The target is a SnoaL-like domain from Bordetella trematum, and the binder is a 72-residue minibinder.

Target sequence: MRKMLRLTTIALPLALLAAQGHAAALDQAQARLKAIAANDLPAVMAEYGAQPRFEWVGGPLDGSYADAQAINAVWQRFFAAQGPLKVTVGTIDEAANPKGATVSADLLLEGKSALTLRYVLTYRDGKLVNEVWQVAPRAGLTAPR

Starting binder: ESPPEKVRKFLDSQKEKFRESLKQGKEEEARNLFESFIKWFKKKYGEEVDKVLEEVKEEFEKLVEEVRKELS

The predicted pose of the binder on its target:
């Protein structure tokens, strides 16, 4: 909530609380994108809670994965197929309350091939408990020729 | 942070998740996941991590035996 709305002259201080909540989950998601880009499997796996769920929609890895071993295998296959990636972030935003946060990002990933997707991440108690990897074209995101 | 320290920190952070999987009777799944991490670290860091990998493998086997006794 922007508490500064009643103080229309200065915008900076009253966004502080909302920005801190936004920045926490958003920072975590951006760090995760860097780990994915680097094919850093332990860093990617470290964030999961005890019962993670991952819906990967589209392509050869299409499936619903509901345990850490299955999710680890999916990431291993993805990293083997793509290698290190360049990540371009389009729209990214966060919705949060005291129980958790969900980040939604539109991405272009460029490894051995190019991929556009919407990536949705739900955090509880700082742990990643749910992901959606929706392969689809994203407006304004295209691979260079 | 040195590669042996990175290996130790990561696998220590996973210990309770492995314990929970083992208690649920998912020993094969837990072992496969553990071995996948071991292979990844060895490929990434080479011989520099050999000693710490031996240590964490021993610790994992002790955890497996501990849980087996609890379930029997």
């Amino acid at each position: 909530m922007r508490k500064m709305l009643r103080l229309t002259t200065i915008a900076l201080p009253l966004a502080l609380l909302a920005a801190q909540g936004h920045a926490a989950a958003l920072d975590q998601a951006q760090a995760r994108l860097k780990a994915i880009a680097a094919n850093d499997l332990p860093a990617v796996m470290a964030e999961y809670g005890a019962q993670p769920r991952f819906e990967w929609v589209g392509g050869p890895l299409d499936g619903s994965y509901a345990d850490a071993q299955a999710i680890n295998a999916v990431w291993q296959r993805f990293f083997a197929a793509q290698g290190p990636l360049k990540v371009t972030v389009g729209t990214i935003d966060e919705a949060a309350n005291p129980k958790g946060a969900t980040v939604s990002a539109d991405l272009l990933l460029e490894g051995k091939s190019a991929l556009t997707l919407r990536y949705v991440l739900t955090y509880r108690d700082g742990k990643l408990v749910n992901e959606v990897w929706q392969v689809a074209p994203r407006a304004g995101l295209t691979a260079p020729r | 942070e040195s590669p042996p320290e990175k290996v130790r920190k990561f696998l220590d952070s996973q210990k309770e998740k492995f314990r929970e999987s083992l208690k649920q009777g998912k020993e094969e799944e837990a072992r496969n996941l553990f071995e996948s991490f071991i292979k990844w670290f060895k490929k990434k860091y080479g011989e520099e991590v050999d000693k710490v990998l031996e240590e964490v493998k021993e610790e994992f086997e002790k955890l497996v035996e501990e849980v087996r006794k609890e379930l029997s």

The site is mostly helical. One stretch of the target contributes L41, P42, M45, A46 and E47, another contributes A68, Q69, N72 and Q76, and N39, Y48, G49 and Q51 lie in loops. The binder faces it with helices 1 and 2. All structures and binding effects here come from computation, not measurement.

## Trial 1: positions 20 and 29

With E to D at positions 20 and 29, the binder is likely looser than the starting design, our initial working design. Position 20, on helix 1, loses its faint contact with target A50. D29, on helix 2, still lies against target Q69 but brings its carboxylate near target D67, a plausible source of repulsion.

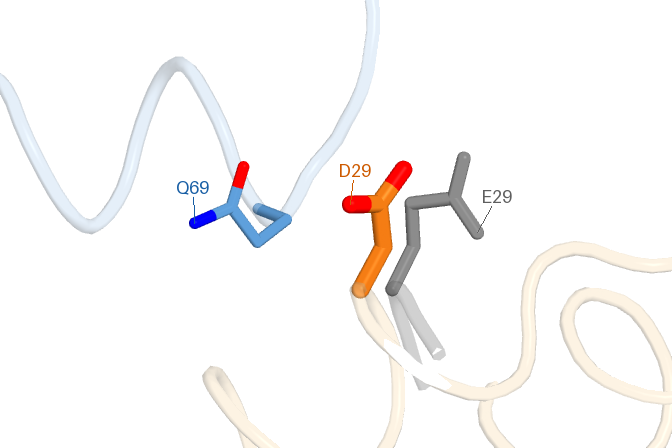
E to D at position 29 beside target Q69, with the old side chain gray, the new one orange and target residues blue. Each close-up shows one of several predicted models, with close polar atoms joined by dashes; the text goes by what most predictions agree on, which may be fewer bonds.

## Trial 2: positions 10 and 17

Combining F to A at position 10 with K to L at position 17 gives a far worse predicted binder. On helix 1, F10 covers target P42 and A46, whereas alanine hardly reaches P42. Leucine meets target A68 but cannot make lysine's hydrogen bond to the target's Y48 backbone. Either loss could matter.

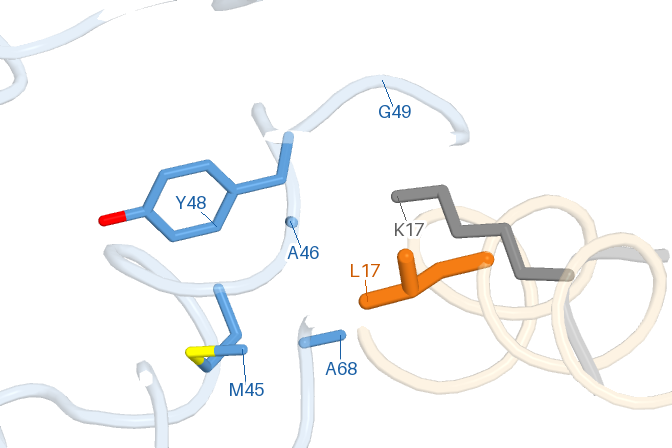
K to L at position 17, with target Y48 and A68.

## Trial 3: positions 29 and 41

With E to L at position 29 and F to M at position 41, the modelled hold is much weaker. No reliable pose emerges, so only the old contacts are informative: E29 against target Q69, and F41, on helix 2, against target P42. Flexible methionine may be a poor replacement for a ring against proline.

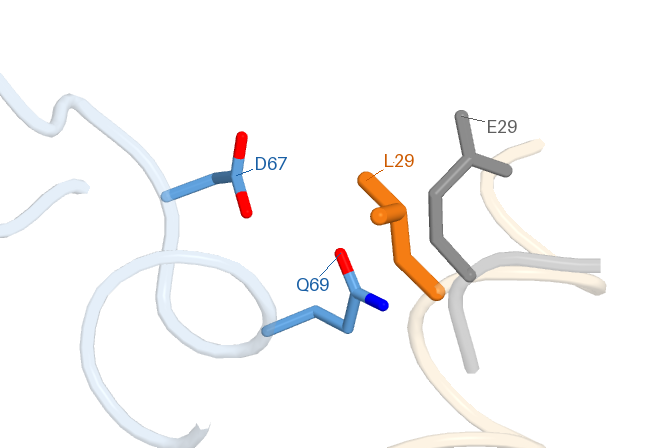
E to L at position 29, with target D67 and Q69.

## Trial 4: positions 10 and 32

F to G at position 10 plus N to D at position 32 likely leaves the binder far looser, its placement uncertain. Glycine removes the ring covering target P42 and A46 and may destabilize helix 1. Aspartate adds charge on helix 2 where asparagine only grazes target Q69.

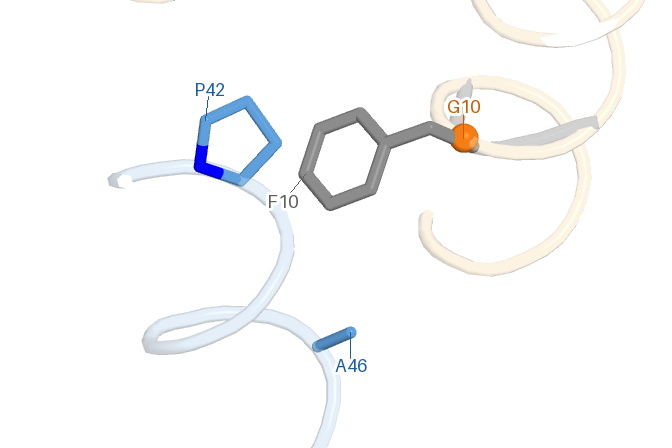
F to G at position 10, laid onto the earlier pose, with target P42 and A46.

## Trial 5: positions 17 and 20

The variant with K to Y at position 17 and E to H at position 20 is predicted to bind much worse and has no dependable pose. E20 merely brushes target A50, so I suspect the loss of K17's amine, which suits the backbone at target Y48, though the effects cannot be separated.

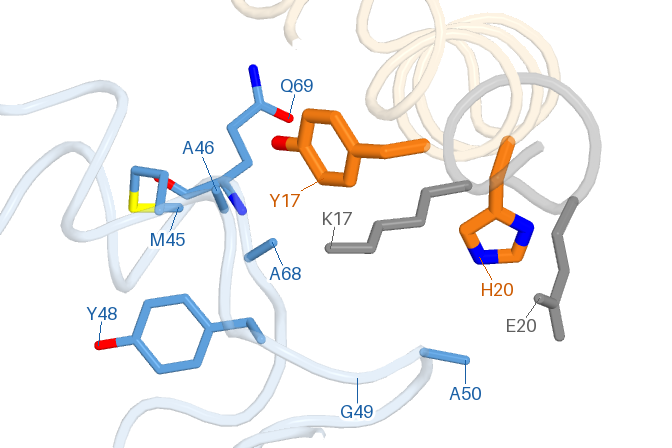
K to Y at position 17 and E to H at position 20, with target Y48 and A50.

## Trial 6: positions 14 and 32

With Q to F at position 14 and N to D at position 32, the computed hold is weaker. On helix 1, Q14 just reaches target A46, while F14 rests on target M45. D32 still grazes target Q69. Elsewhere, binder L33 loses target A68 and binder S36 its hydrogen bond to target Q76, which may outweigh the added packing.

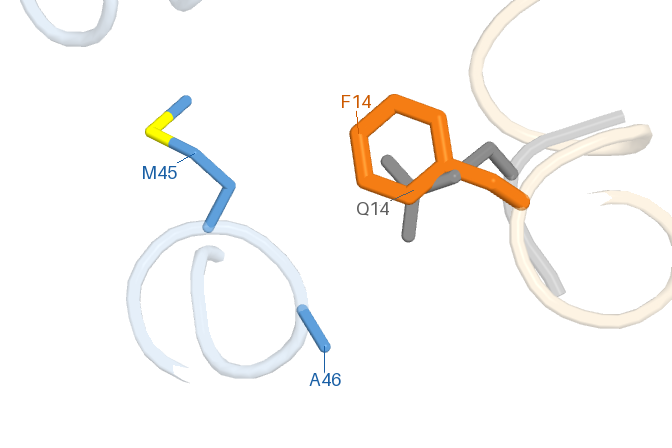
Q to F at position 14, with target M45 and A46.

## Trial 7: positions 29 and 32

E to V at position 29 with N to L at position 32 likely loosens binding. Valine keeps the contact with target Q69, and leucine makes a fuller one than asparagine does. The contacts do not explain the decline.

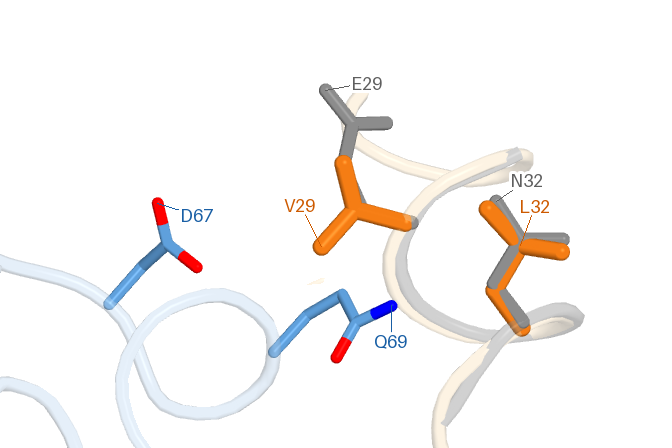
E to V at position 29 and N to L at position 32, with target D67 and Q69.

## Trial 8: positions 40 and 42

W to Y at position 40 and K to R at position 42, both on helix 2, make a far worse predicted binder. Tryptophan spans target D40, L41 and P42, and the smaller tyrosine keeps L41 and P42. Neither side chain at binder position 42 steadily touches the target. So modest a change in contacts hardly accounts for the drop.

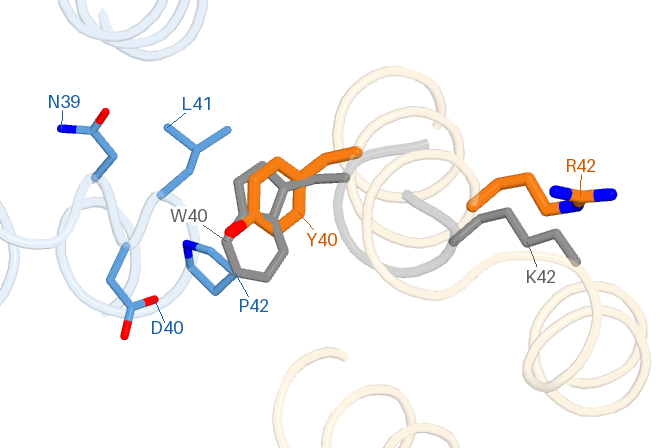
W to Y at position 40 and K to R at position 42, with target D40, L41 and P42.

## Trial 9: positions 17 and 36

After K to R at position 17 and S to N at position 36, the expected hold is much weaker, and the pose is unresolved. K17 hydrogen-bonds to the target's Y48 backbone, and S36, on helix 2, to target N72 and Q76. Both replacements can form hydrogen bonds, but their size and geometry may not fit.

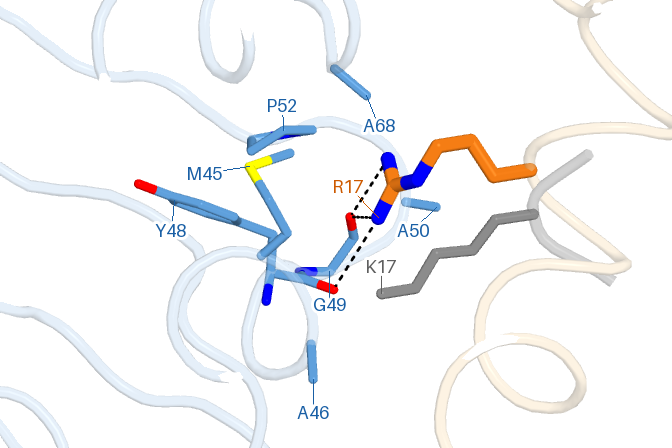
K to R at position 17, with target A46, Y48 and G49.

## Trial 10: positions 33 and 37

With L to F at position 33 and F to W at position 37, the binder is likely far looser. On helix 2, F33 adds target Q69 to leucine's contacts with A68 and N72, and W37 adds target L41 and P42 to M45. However, binder S36 loses its hydrogen bonds to target N72 and Q76. The larger neighbors probably hold it out of position.

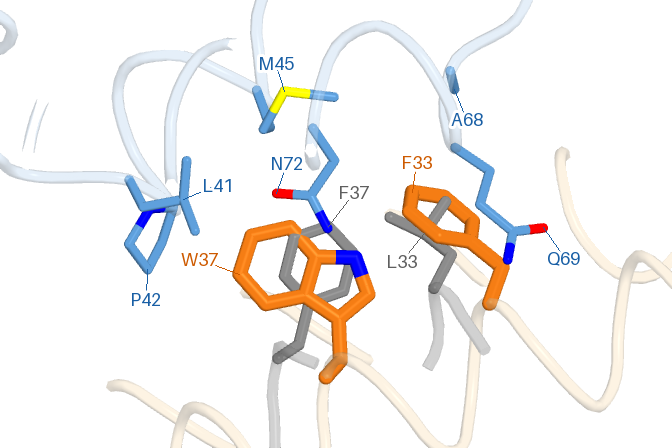
L to F at position 33 and F to W at position 37, with target P42, M45, Q69 and N72.

## Trial 11: positions 20 and 40

E to Y at position 20 together with W to L at position 40 is predicted to bind far worse, with no trustworthy pose. E20 has little contact to lose at target A50, whereas leucine gives up the broad ring lying over target D40, L41 and P42, the likelier cost.

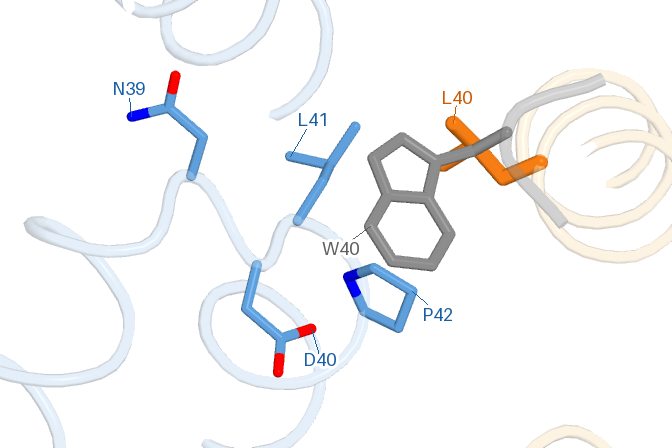
W to L at position 40, with target D40, L41 and P42.

## Trial 12: positions 10 and 17

With F to M at position 10 and K to M at position 17, the modelled hold is much weaker and the placement unclear. Methionine has neither a flat face for target P42 and A46 nor an amine for the target's Y48 backbone, so similar length is apparently not enough.

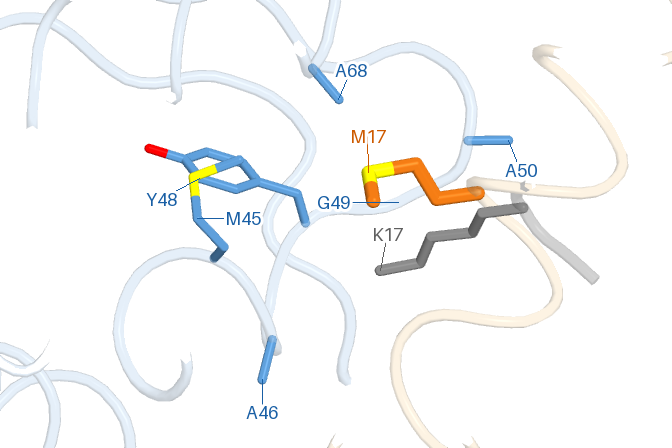
K to M at position 17, with target A46 and Y48.

## Trial 13: positions 32 and 36

N to Q at position 32 and S to W at position 36 likely make the binder far looser, without a settled pose. The first lengthens an amide that skims target Q69. The second replaces the small hydroxyl bonded to target N72 and Q76 with an indole, which may well not fit.

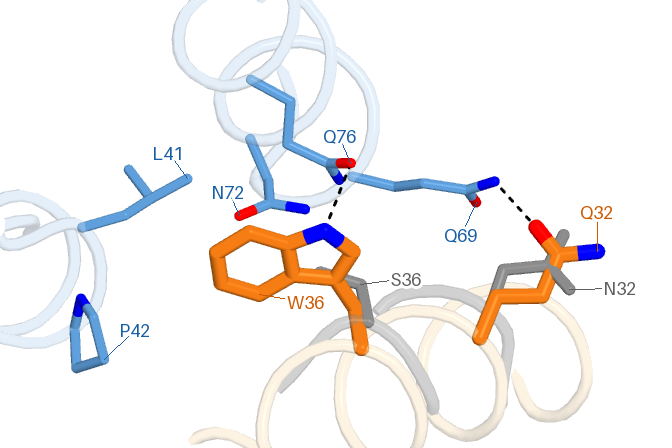
N to Q at position 32 and S to W at position 36, with target Q69, N72 and Q76.

## Trial 14: positions 37 and 40

F to Y at position 37 with W to Y at position 40 gives a better predicted binder, which becomes the working design. Where F37 sits against target M45, Y37 lightly touches M45 and N72. Y40 keeps target L41 and P42 but not D40. The contacts do not explain the gain. Since Y40 also appears in trial 8, its partner substitution seems to matter; perhaps Y37's hydroxyl suits the polar surroundings of N72.

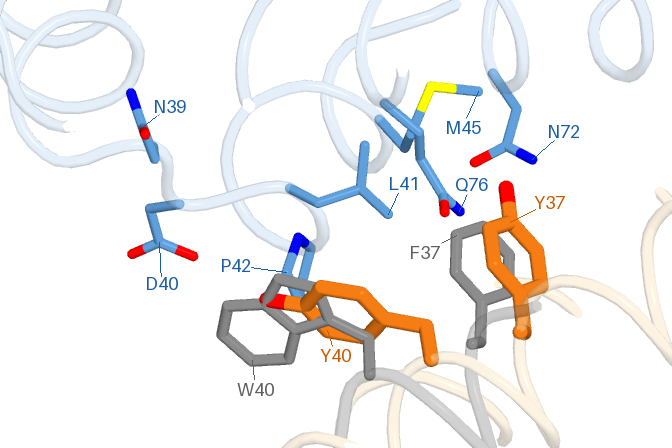
F to Y at position 37 and W to Y at position 40, with target L41, P42, M45 and N72.

## Trial 15: positions 10 and 40

With F to W at position 10 and Y to H at position 40, the computed hold is much weaker than the working design's, and no reliable pose is found. F10 now covers target P42, M45 and A46, where tryptophan may be too large. Histidine offers target L41 and P42 a smaller, more polar ring.

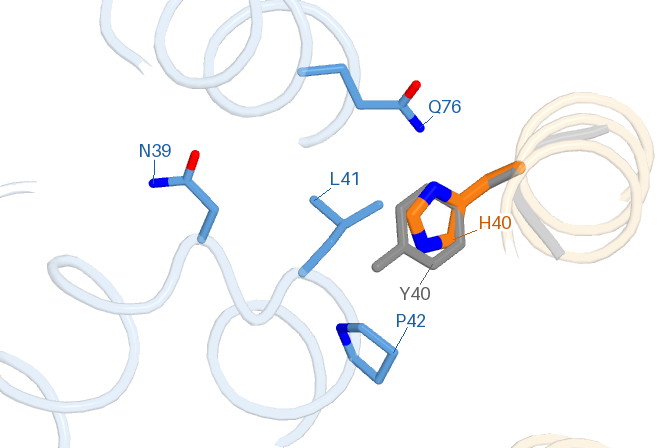
Y to H at position 40, laid onto the earlier pose, with target L41 and P42.

## Trial 16: positions 29 and 40

With E to T at position 29 and Y to W at position 40, the binder is likely tighter, and both substitutions join Y37 in the working design. Threonine settles against target Q69, which glutamate was only brushing, and removes a negative charge from the neighborhood of target D67. Tryptophan covers target L41 and P42, as tyrosine does. Either could contribute.

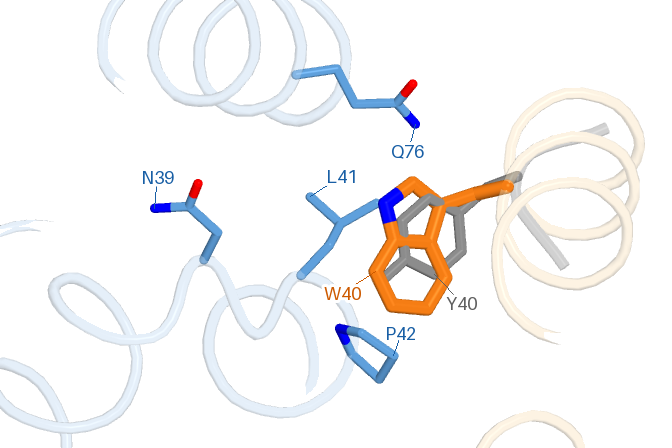
Y to W at position 40, with target L41 and P42.

## Trial 17: positions 10 and 40

F to I at position 10 plus W to I at position 40 yields a far worse predicted binder with an uncertain pose. Both rings rest on target P42, with F10 also on M45 and A46 and W40 on L41. Branched isoleucine is hydrophobic but probably cannot cover the same surface.

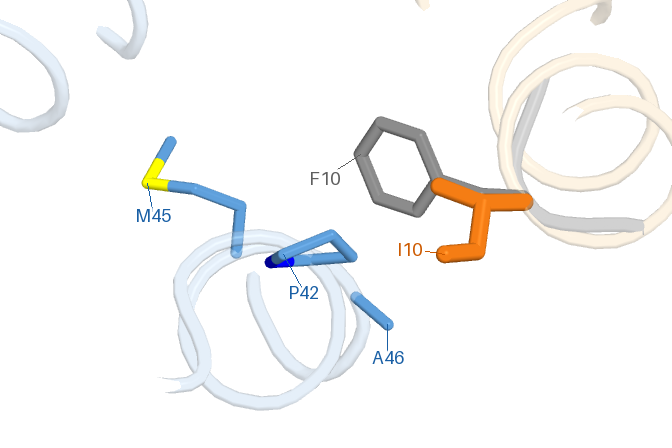
F to I at position 10, laid onto the earlier pose, with target P42, M45 and A46.

## Trial 18: positions 14 and 29

With Q to F at position 14 and T to Y at position 29, the expected hold is much weaker, and no convincing pose emerges. Q14 skims target M45 and A46, and T29 sits against target Q69. Large rings may crowd either spot.

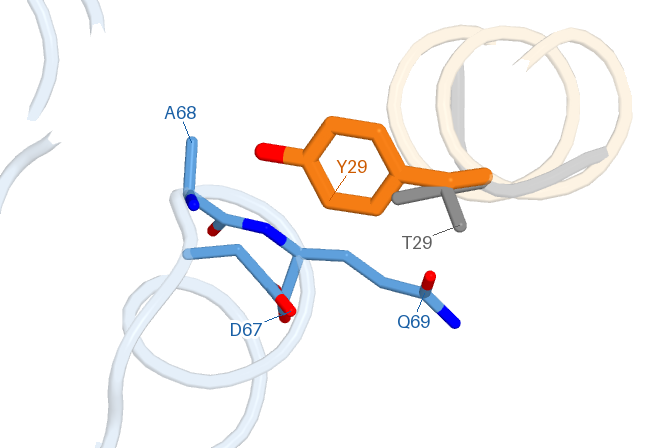
T to Y at position 29, laid onto the earlier pose, with target D67, A68 and Q69.

## What the target wants

The best design comes from trial 16 and is predicted to bind far better than the start, with a confidently modelled interface. Its net substitutions are E to T at position 29 and F to Y at position 37, neither tested alone.

Final binder: ESPPEKVRKFLDSQKEKFRESLKQGKEETARNLFESYIKWFKKKYGEEVDKVLEEVKEEFEKLVEEVRKELS

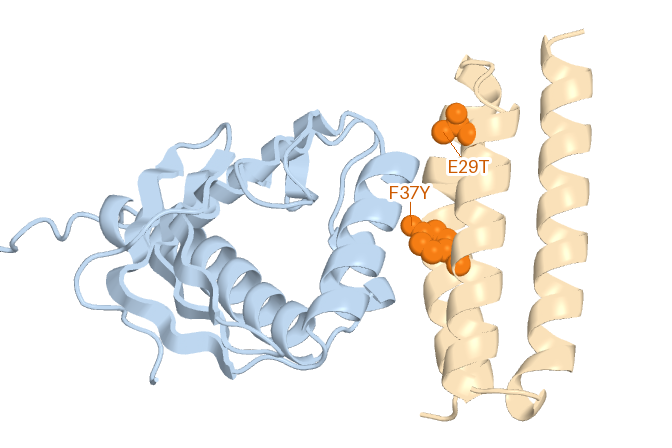
The final complex, with the target pale blue, the binder pale orange and side chains that differ from the start as orange spheres.

The predictions favor aromatic rings around target P42: binder F10, which also covers M45 and A46, F41, and tryptophan or, in some contexts, tyrosine at position 40, which also covers L41. Binder Y37 rests on target M45. They favor lysine at position 17 for the target's A46 and Y48 backbone, and a small serine at position 36 for target N72 and Q76. Around target Q69, they favor a compact, neutral threonine at position 29, with N32 and L33, the leucine also reaching A68 and N72.

Because substitutions come in pairs, the cautions are inferences. The predictions argue against replacing the rings at positions 10, 40 and 41 with aliphatic side chains, replacing K17, placing aspartate near target D67, and adding bulk that disturbs S36's hydrogen bonds, even when it brings more packing.